# A nanobody against a ribonuclease H-like protein

The target is a ribonuclease H-like protein from Dothideomycetidae, or possibly one domain of it.

Target sequence: VFYCTSYETCERQAKLFLNEPIVGFDLEWETFASLKKHGAKQNVSLIQIASESQIGLFHVACFKGTTPEELMPPSLRTLLESESITKTGVNVVGDANRMRTFFQIEMKGLMELSHLYRIVRYSEQSPDMVNFKLCGLAMQVKDVLRLPLKKDETRVSRWSNKLNAQQIEYAAADAYAGFHLYHALENLRIVMDPRPPRPAFYE

Starting nanobody (numbered sequentially along the chain): QVQLQESGGGLVEAGGSLRLSCLGSGLSGPFVIMGWFRQAPGKEREFVASIWSLGGSTNYADSVKGRFTISRDNAKNTVYLQMSSLKPEDTAVYYCAGYATSVGLVWGQGTQVTVSS

Predicted starting complex, target first:
């Protein structure tokens, strides 16, 4: 896990993901942040990217700058905007809307895990439950990976301040679980008969 | 063939300590997540603890929190369970489990832990 608190370290680590076909993606922000009262740092404090071998925690709230340009290293922007690199997670459209609103980044290659999960679990026996509703990450991990995520209150903590060890572990685990959940669900999907199509990417 | 093998079980007095080990073999990389489950006679298998391959994130059942510690060595594909302050209620067969994308969930054969009062 690479906990990156500066523009320079984030740029260096983001480069390491540019050849990945798919990454786990998540955001953290201050629970009480609002567009009218709070800036980019409170509304997108932490960006988590996970591959098979690496987890990057890009803590933009700790950067010295204040503008979206000062808070977004070029390689991280390229990663987020690339349609050739899939970003997967739960409520990935909501995360993408935050990046658009506060960083003027148009994310591409978005794959919603909830939709893939429903296709895999419900297509054969309960096709009316194949819909666009969200399914929580923890529930999907318990059902599919069979080894549950940690239950704790870290998810509602202050994400704009320098992270403690528990926050780092929580944030890293969510993105990494999303990466592996995608592959687990995809492996289940490809052996289904008939094989359902993947969900559409968000644009 | 991907396999998990537990060791370190046995008989221990209440209040004592025991360390379980689980060795993975036949997998070309580390398990994504490894963990321990247990099954007491006449009960369903229950979750004990888990640990991710990256980040070191751990999870514990409430019944063992503060008494048991999970750790892993990715180079050896091995997971450990350090059990302290053991109670007769901890008596069970302890099963190692590991998830890897290429094979799914793999179970060990189990190791007996007996805590005498």
């Amino acid at each position: 896990v690479f906990y990156c608190t500066s523009y320079e370290t984030c740029e260096r680590q983001a480069k390491l993901f540019l050849n990945e076909p798919i990454v786990g993606f998540d955001l953290e922000w201050e629970t009480f942040a609002s567009l009218k009262k709070h800036g980019a740092k409170q509304n997108v404090s932490l960006i988590q990217i996970a591959s098979e071998s690496q987890i990057g925690l890009f803590h933009v709230a700790c950067f010295k700058g204040t503008t979206p340009e000062e808070l977004m290293p070029p390689s991280l922007r390229t990663l987020l905007e690339s349609e050739s690199i899939t970003k997967t997670g739960v409520n990935v459209v909501g995360d993408a809307n935050r990046m658009r609103t506060f960083f003027q980044i148009e994310m591409k290659g978005l794959m919603e895990l909830s939709h893939l999960y429903r296709i895999v679990r419900y297509s054969e026996q309960s096709p009316d439950m194949v819909n666009f509703k969200l399914c929580g990450l923890a529930m999907q991990v318990k059902d599919v990976l069979r080894l549950p995520l940690k239950k704790d209150e870290t998810r509602v903590s202050r994400w704009s301040n320098k992270l403690n060890a528990q926050q780092i572990e929580y944030a890293a685990a969510d993105a990494y679980a999303g990466f592996h959940l995608y592959h687990a669900l995809e492996n289940l999907r490809i052996v289904m008969d008939p094989r359902p199509p993947r969900p559409a990417f968000y644009e | 063939q991907v396999q998990l093998q537990e060791s370190g079980g046995g008989l221990v007095e209440a209040g004592g300590s025991l360390r379980l080990s689980c060795l993975g073999s036949g997998l070309s990389g580390p398990f994504v997540i490894m963990g321990w489950f247990r099954q007491a006679p006449g009960k369903e298998r229950e979750f004990v603890a888990s640990i991710w391959s990256l980040g070191g994130s751990t999870n514990y059942a409430d019944s063992v929190k503060g008494r048991f510690t999970i750790s892993r060595d990715n180079a050896k594909n091995t997971v450990y369970l350090q059990m302290s302050s053991l109670k007769p209620e901890d008596t069970a067969v302890y099963y190692c489990a590991g998830y890897a994308t290429s094979v799914g969930l793999v179970w060990g054969q189990g190791t007996q832990v007996t805590v005498s009062s």

All structures and binding effects described here are computed; none has been measured.

## CDR2 and the target loop

The first variant swaps N to D at position 59, in CDR2, and its predicted complex is far looser than that of the starting design, our baseline. The binder's N59 hydrogen-bonds to the backbone of target P148 and L149 and leans on K150. The aspartate variant cannot be placed reliably, so we can only infer that a negative charge sits badly against this loop.

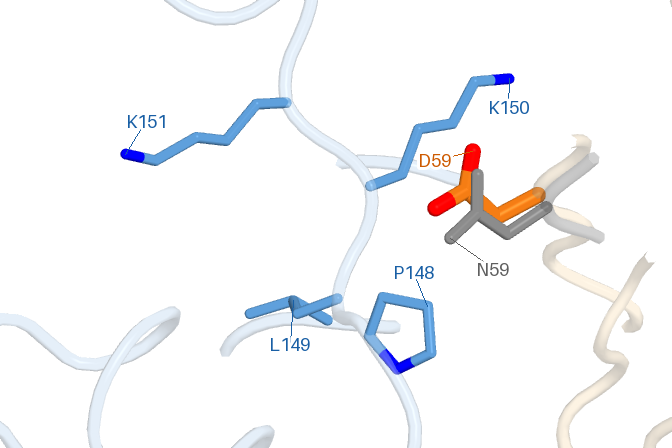
N to D at position 59 beside target P148, L149, K150 and K151, with the old side chain gray, the new one orange and the target's residues blue. Only one of the repeated predictions is pictured each time, with dashes for its possible hydrogen bonds; the discussion ignores those that don't recur across predictions.

As a result of two swaps, S to Y at position 50 in CDR2 and Y to T at position 99 in CDR3, a great deal of predicted affinity is lost. The binder's S50 only grazes target L147 and P148, while its Y99 rests on target L145. No trustworthy arrangement emerges for the variant. Crowding at 50 and lost hydrophobic cover at 99 are both plausible, but we cannot separate them.

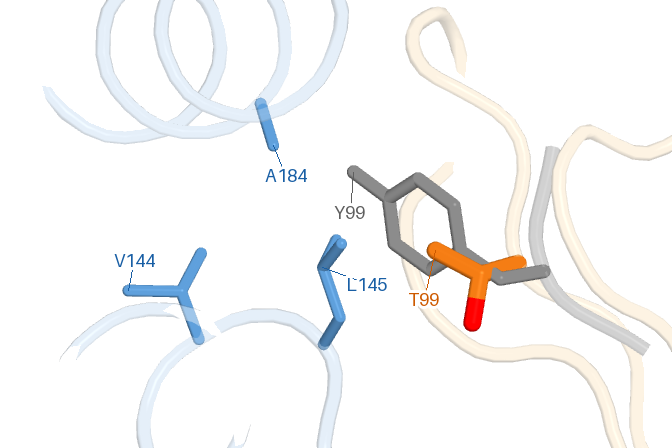
Y to T at position 99, shown with target V144, L145 and A184.

Predicted binding strength for S to K at position 57, in CDR2, is higher than for the baseline. Serine lies against target E169, whereas lysine also reaches Y170 and A173 and forms a salt bridge with D152. Binder N59 trades its hydrogen bond to the target's L149 backbone for one to K150, which binder Y60 also engages. A long, positive side chain seems well suited to this partly acidic patch. This variant becomes the baseline.

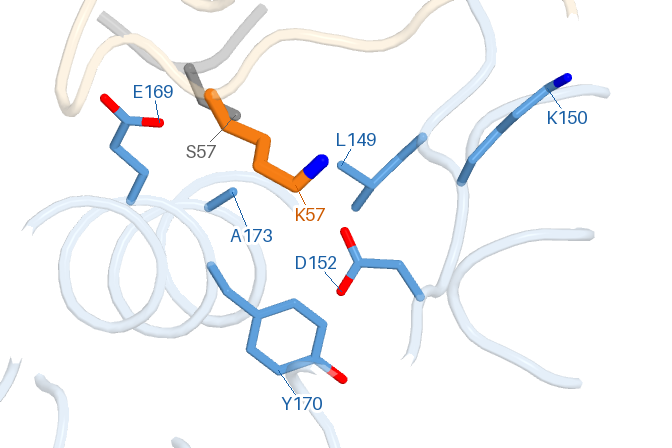
S to K at position 57, among target L149, K150, D152, E169, Y170 and A173.

Swapping N to H at position 59 is expected to leave the nanobody a much weaker binder. Asparagine now bonds to the backbone of target P148 and K150, and with histidine the model finds no convincing placement. Perhaps a rigid, polar ring fits poorly so close to the loop.

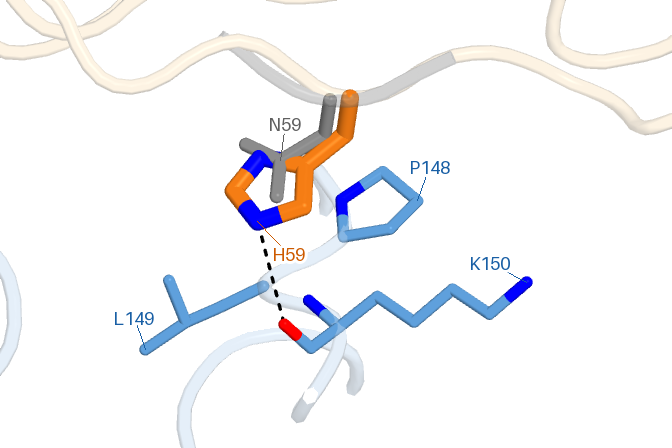
N to H at position 59, next to target P148, L149 and K150.

Computed affinity following L to F at position 54, in CDR2, turns out far lower. The leucine nestles among the target's S53, Q54, I55 and Y176. The variant's binding mode is uncertain, but since both side chains are hydrophobic, I suspect the ring's size or shape.

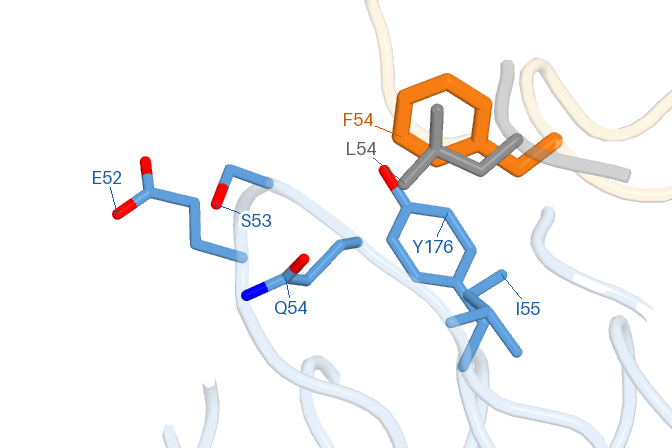
L to F at position 54, with target E52, S53, Q54, I55 and Y176.

With N to E at position 59, the modelled complex is likely looser than the baseline's. Glutamate lies along target P148, L149 and K150, keeping the hydrogen bond to the K150 backbone but not the one to P148. The binder also loses the S50 bond to target P148 and the K57 salt bridge. As with aspartate, the charge may be unwelcome, though the longer chain seems easier to accommodate.

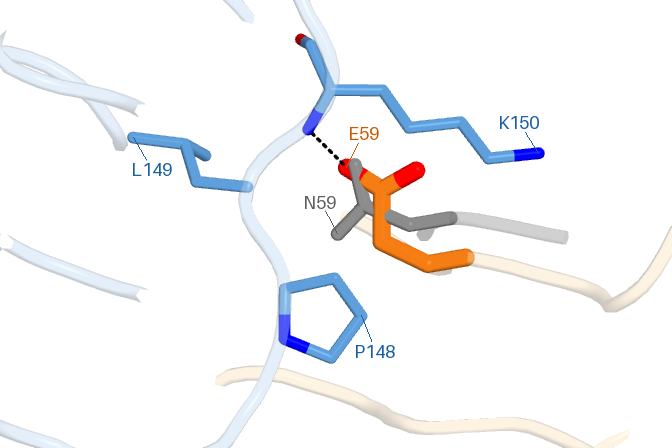
N to E at position 59, alongside target P148, L149 and K150.

## The CDR2 turn and the flanking CDRs

With I to T at position 33 in CDR1 and G to A at position 55 in CDR2, predicted affinity is gained. Threonine keeps isoleucine's contact with target L147 but gives up L145. Glycine only brushes target V1 and E169, while alanine settles against A172 and A173 on the helix. Binder V32 also reaches target Y176, and binder F47 and K57 engage K150. A methyl group against small helical residues is an appealing explanation, but neither swap is tested alone. Both enter the baseline.

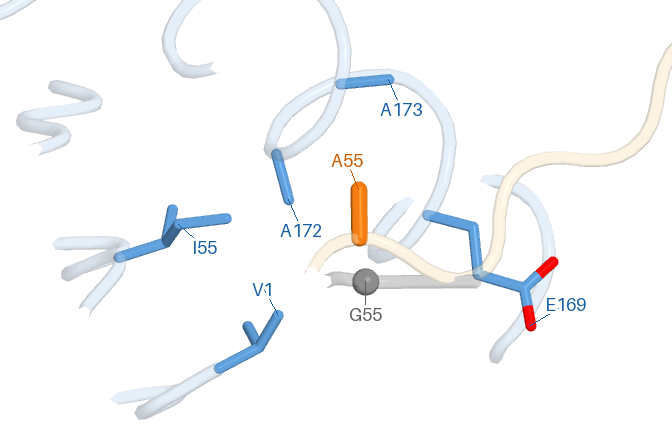
G to A at position 55, with target V1, I55, E169, A172 and A173.

For Y to F at position 99, computed binding strength seems about level with the baseline. Phenylalanine keeps the contact with target L145 and adds A184. The hydroxyl appears dispensable on this nonpolar surface, but removing it brings no clear benefit, and tyrosine stays.

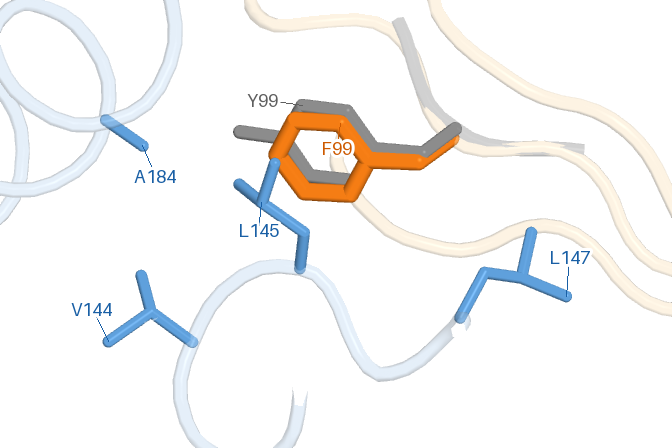
Y to F at position 99, near target V144, L145, L147 and A184.

Swapping K back to S at position 57 leaves a much weaker binder in the prediction. Lysine bonds to the target's K150 backbone, pairs with D152 and stretches across E169, Y170 and A173, whereas serine makes only glancing contact with K150, E169 and A173. Binder F47, N59 and Y60 lose interactions with target K150 too, suggesting that lysine helps hold this whole region together.

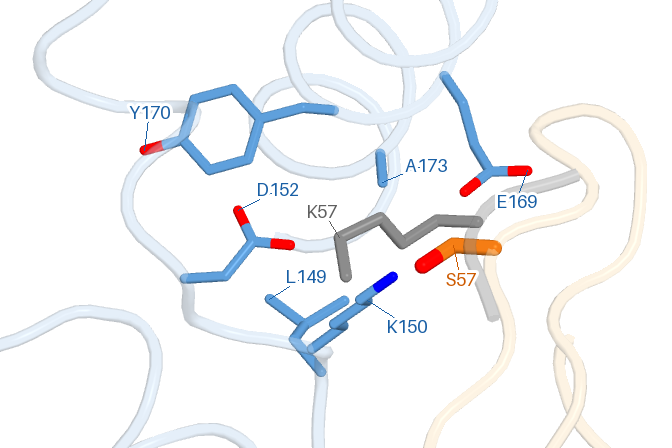
K to S at position 57, among target L149, K150, D152, E169, Y170 and A173.

Predicted affinity after G to P at position 56, in CDR2, comes out lower. Both residues merely skim target E169, so the direct contacts explain little, although binder Y60 loses its backbone bond to target K150. The turn may need a backbone conformation that glycine adopts more easily.

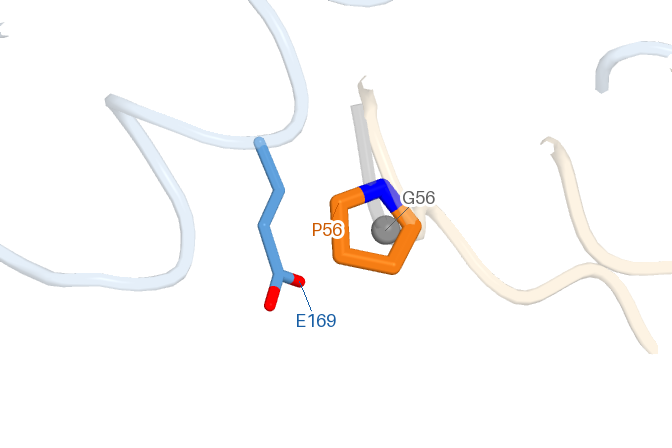
G to P at position 56, beside target E169.

## CDR3 and the target's loop and helix

The complex bearing L to F at position 105, in CDR3, is predicted to be tighter than the baseline's. Both side chains lie against target R146 and L147. Elsewhere, binder W52 gains a hydrogen bond to the target's P148 backbone, while binder A97 loses touch with L147. A broad ring may cover the leucine and the arginine's aliphatic stem more fully. F105 joins the baseline.

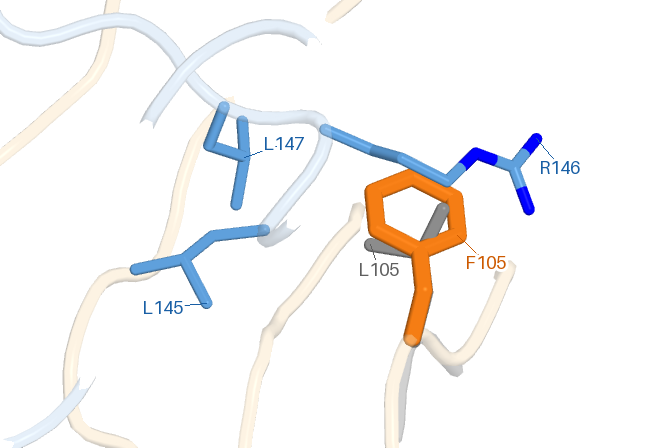
L to F at position 105, with target L145, R146 and L147.

As a result of A to H at position 55 and G to I at position 56, modelled affinity drops sharply. Histidine leaves alanine's spot on target A172 and A173 and hardly reaches E169. Isoleucine moves onto those alanines and also meets target I55 and Y176. The binder loses its V32 contact with target Y176, its L54 contact with target S53 and its W52 bond to P148. The added bulk seems to rearrange the turn, though neither swap can be singled out.

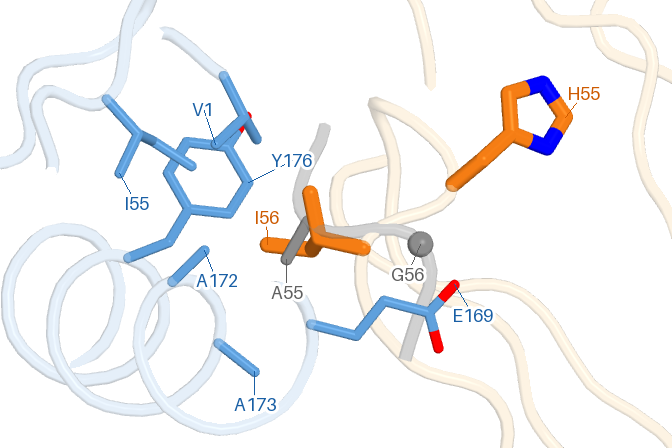
A to H at position 55 and G to I at position 56, with target V1, I55, E169, A172, A173 and Y176.

Binding strength for G to A at position 56 alone is computed to be lower than for the baseline. Alanine makes firmer contact with target E169 than glycine does, but binder W52 loses its bond to the target's P148 backbone. That even a methyl group is costly supports the idea that glycine matters for the turn's shape.

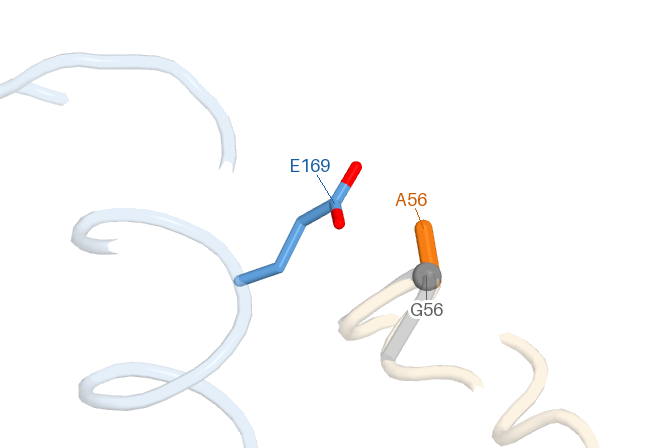
G to A at position 56, beside target E169.

## CDR1 and the base of CDR2

Swapping V to N at position 32 and M to F at position 34, both in CDR1, is expected to give a far weaker binder. Valine sits against target Y176 and H180, while methionine is only marginally in contact with L147. The variant has no dependable modelled position. A polar group against those rings could be responsible, as could extra bulk disturbing the nanobody's core.

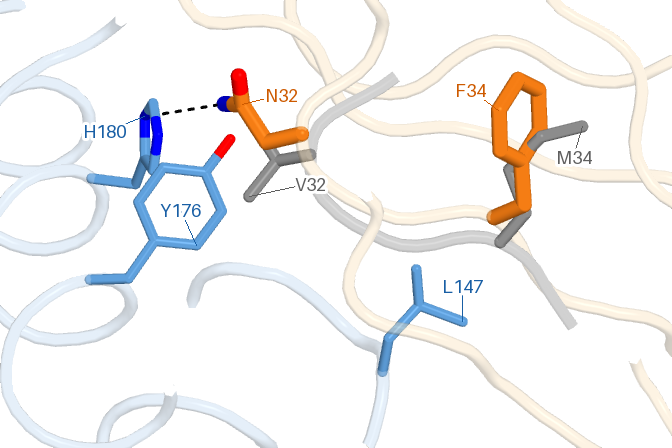
V to N at position 32 and M to F at position 34, with target L147, Y176 and H180.

Predicted affinity following N to I at position 59 turns out higher. Isoleucine gives up asparagine's hydrogen bonds to the target's P148 and K150 backbone and instead lies along P148, L149, K150 and K151. Binder W52 gains contact with P148, and the binder's T101 backbone bonds to target N187. Binder K57 shifts its hydrogen bond from K150 to L149 and loses the D152 salt bridge, while Y60 loses its bond to K150. Nonpolar contact with the proline and lysine stems apparently outweighs these losses, and the swap is kept.

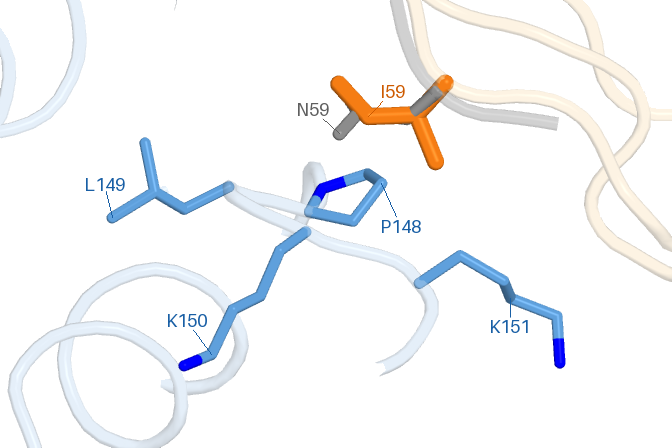
N to I at position 59, along target P148, L149, K150 and K151.

## The whole interface

The best design carries T33, A55, K57, I59 and F105. It is predicted to bind far better than the start, with a confidently modelled interface.

Final sequence: QVQLQESGGGLVEAGGSLRLSCLGSGLSGPFVTMGWFRQAPGKEREFVASIWSLAGKTIYADSVKGRFTISRDNAKNTVYLQMSSLKPEDTAVYYCAGYATSVGFVWGQGTQVTVSS

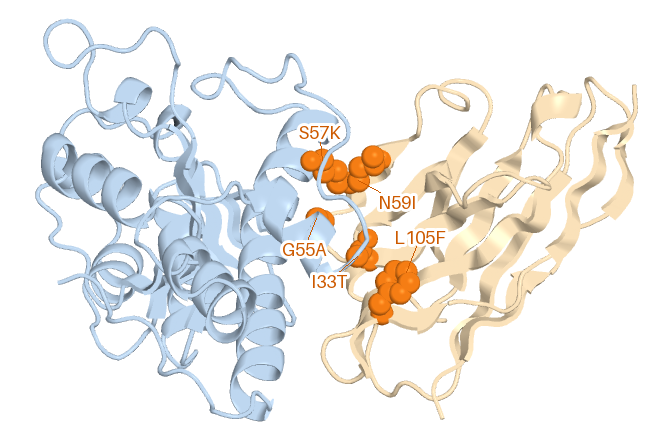
The final complex, with the target pale blue, the binder pale orange and side chains that differ from the start as orange spheres.

Along the target's 146–152 loop, the predictions favor hydrophobic cover: phenylalanine over leucine at binder position 105, and isoleucine over asparagine at 59, where acids and histidine fare worse. Binder W52 spans this loop and the helical residues Y176 and A177, supported by F37 and F47 on the loop, though none of the three is varied. At 99, either tyrosine or phenylalanine serves against target L145.

Toward the helix, they favor lysine over serine at binder position 57, probably for its reach as much as its charge, since the final design does without the salt bridge. They favor leucine over phenylalanine at 54 and glycine at 56. Alanine at 55, threonine at 33 and valine at 32 are supported only by paired swaps. Above all, the predictions favor keeping bulk out of the binder's 54–56 turn and negative charge away from position 59.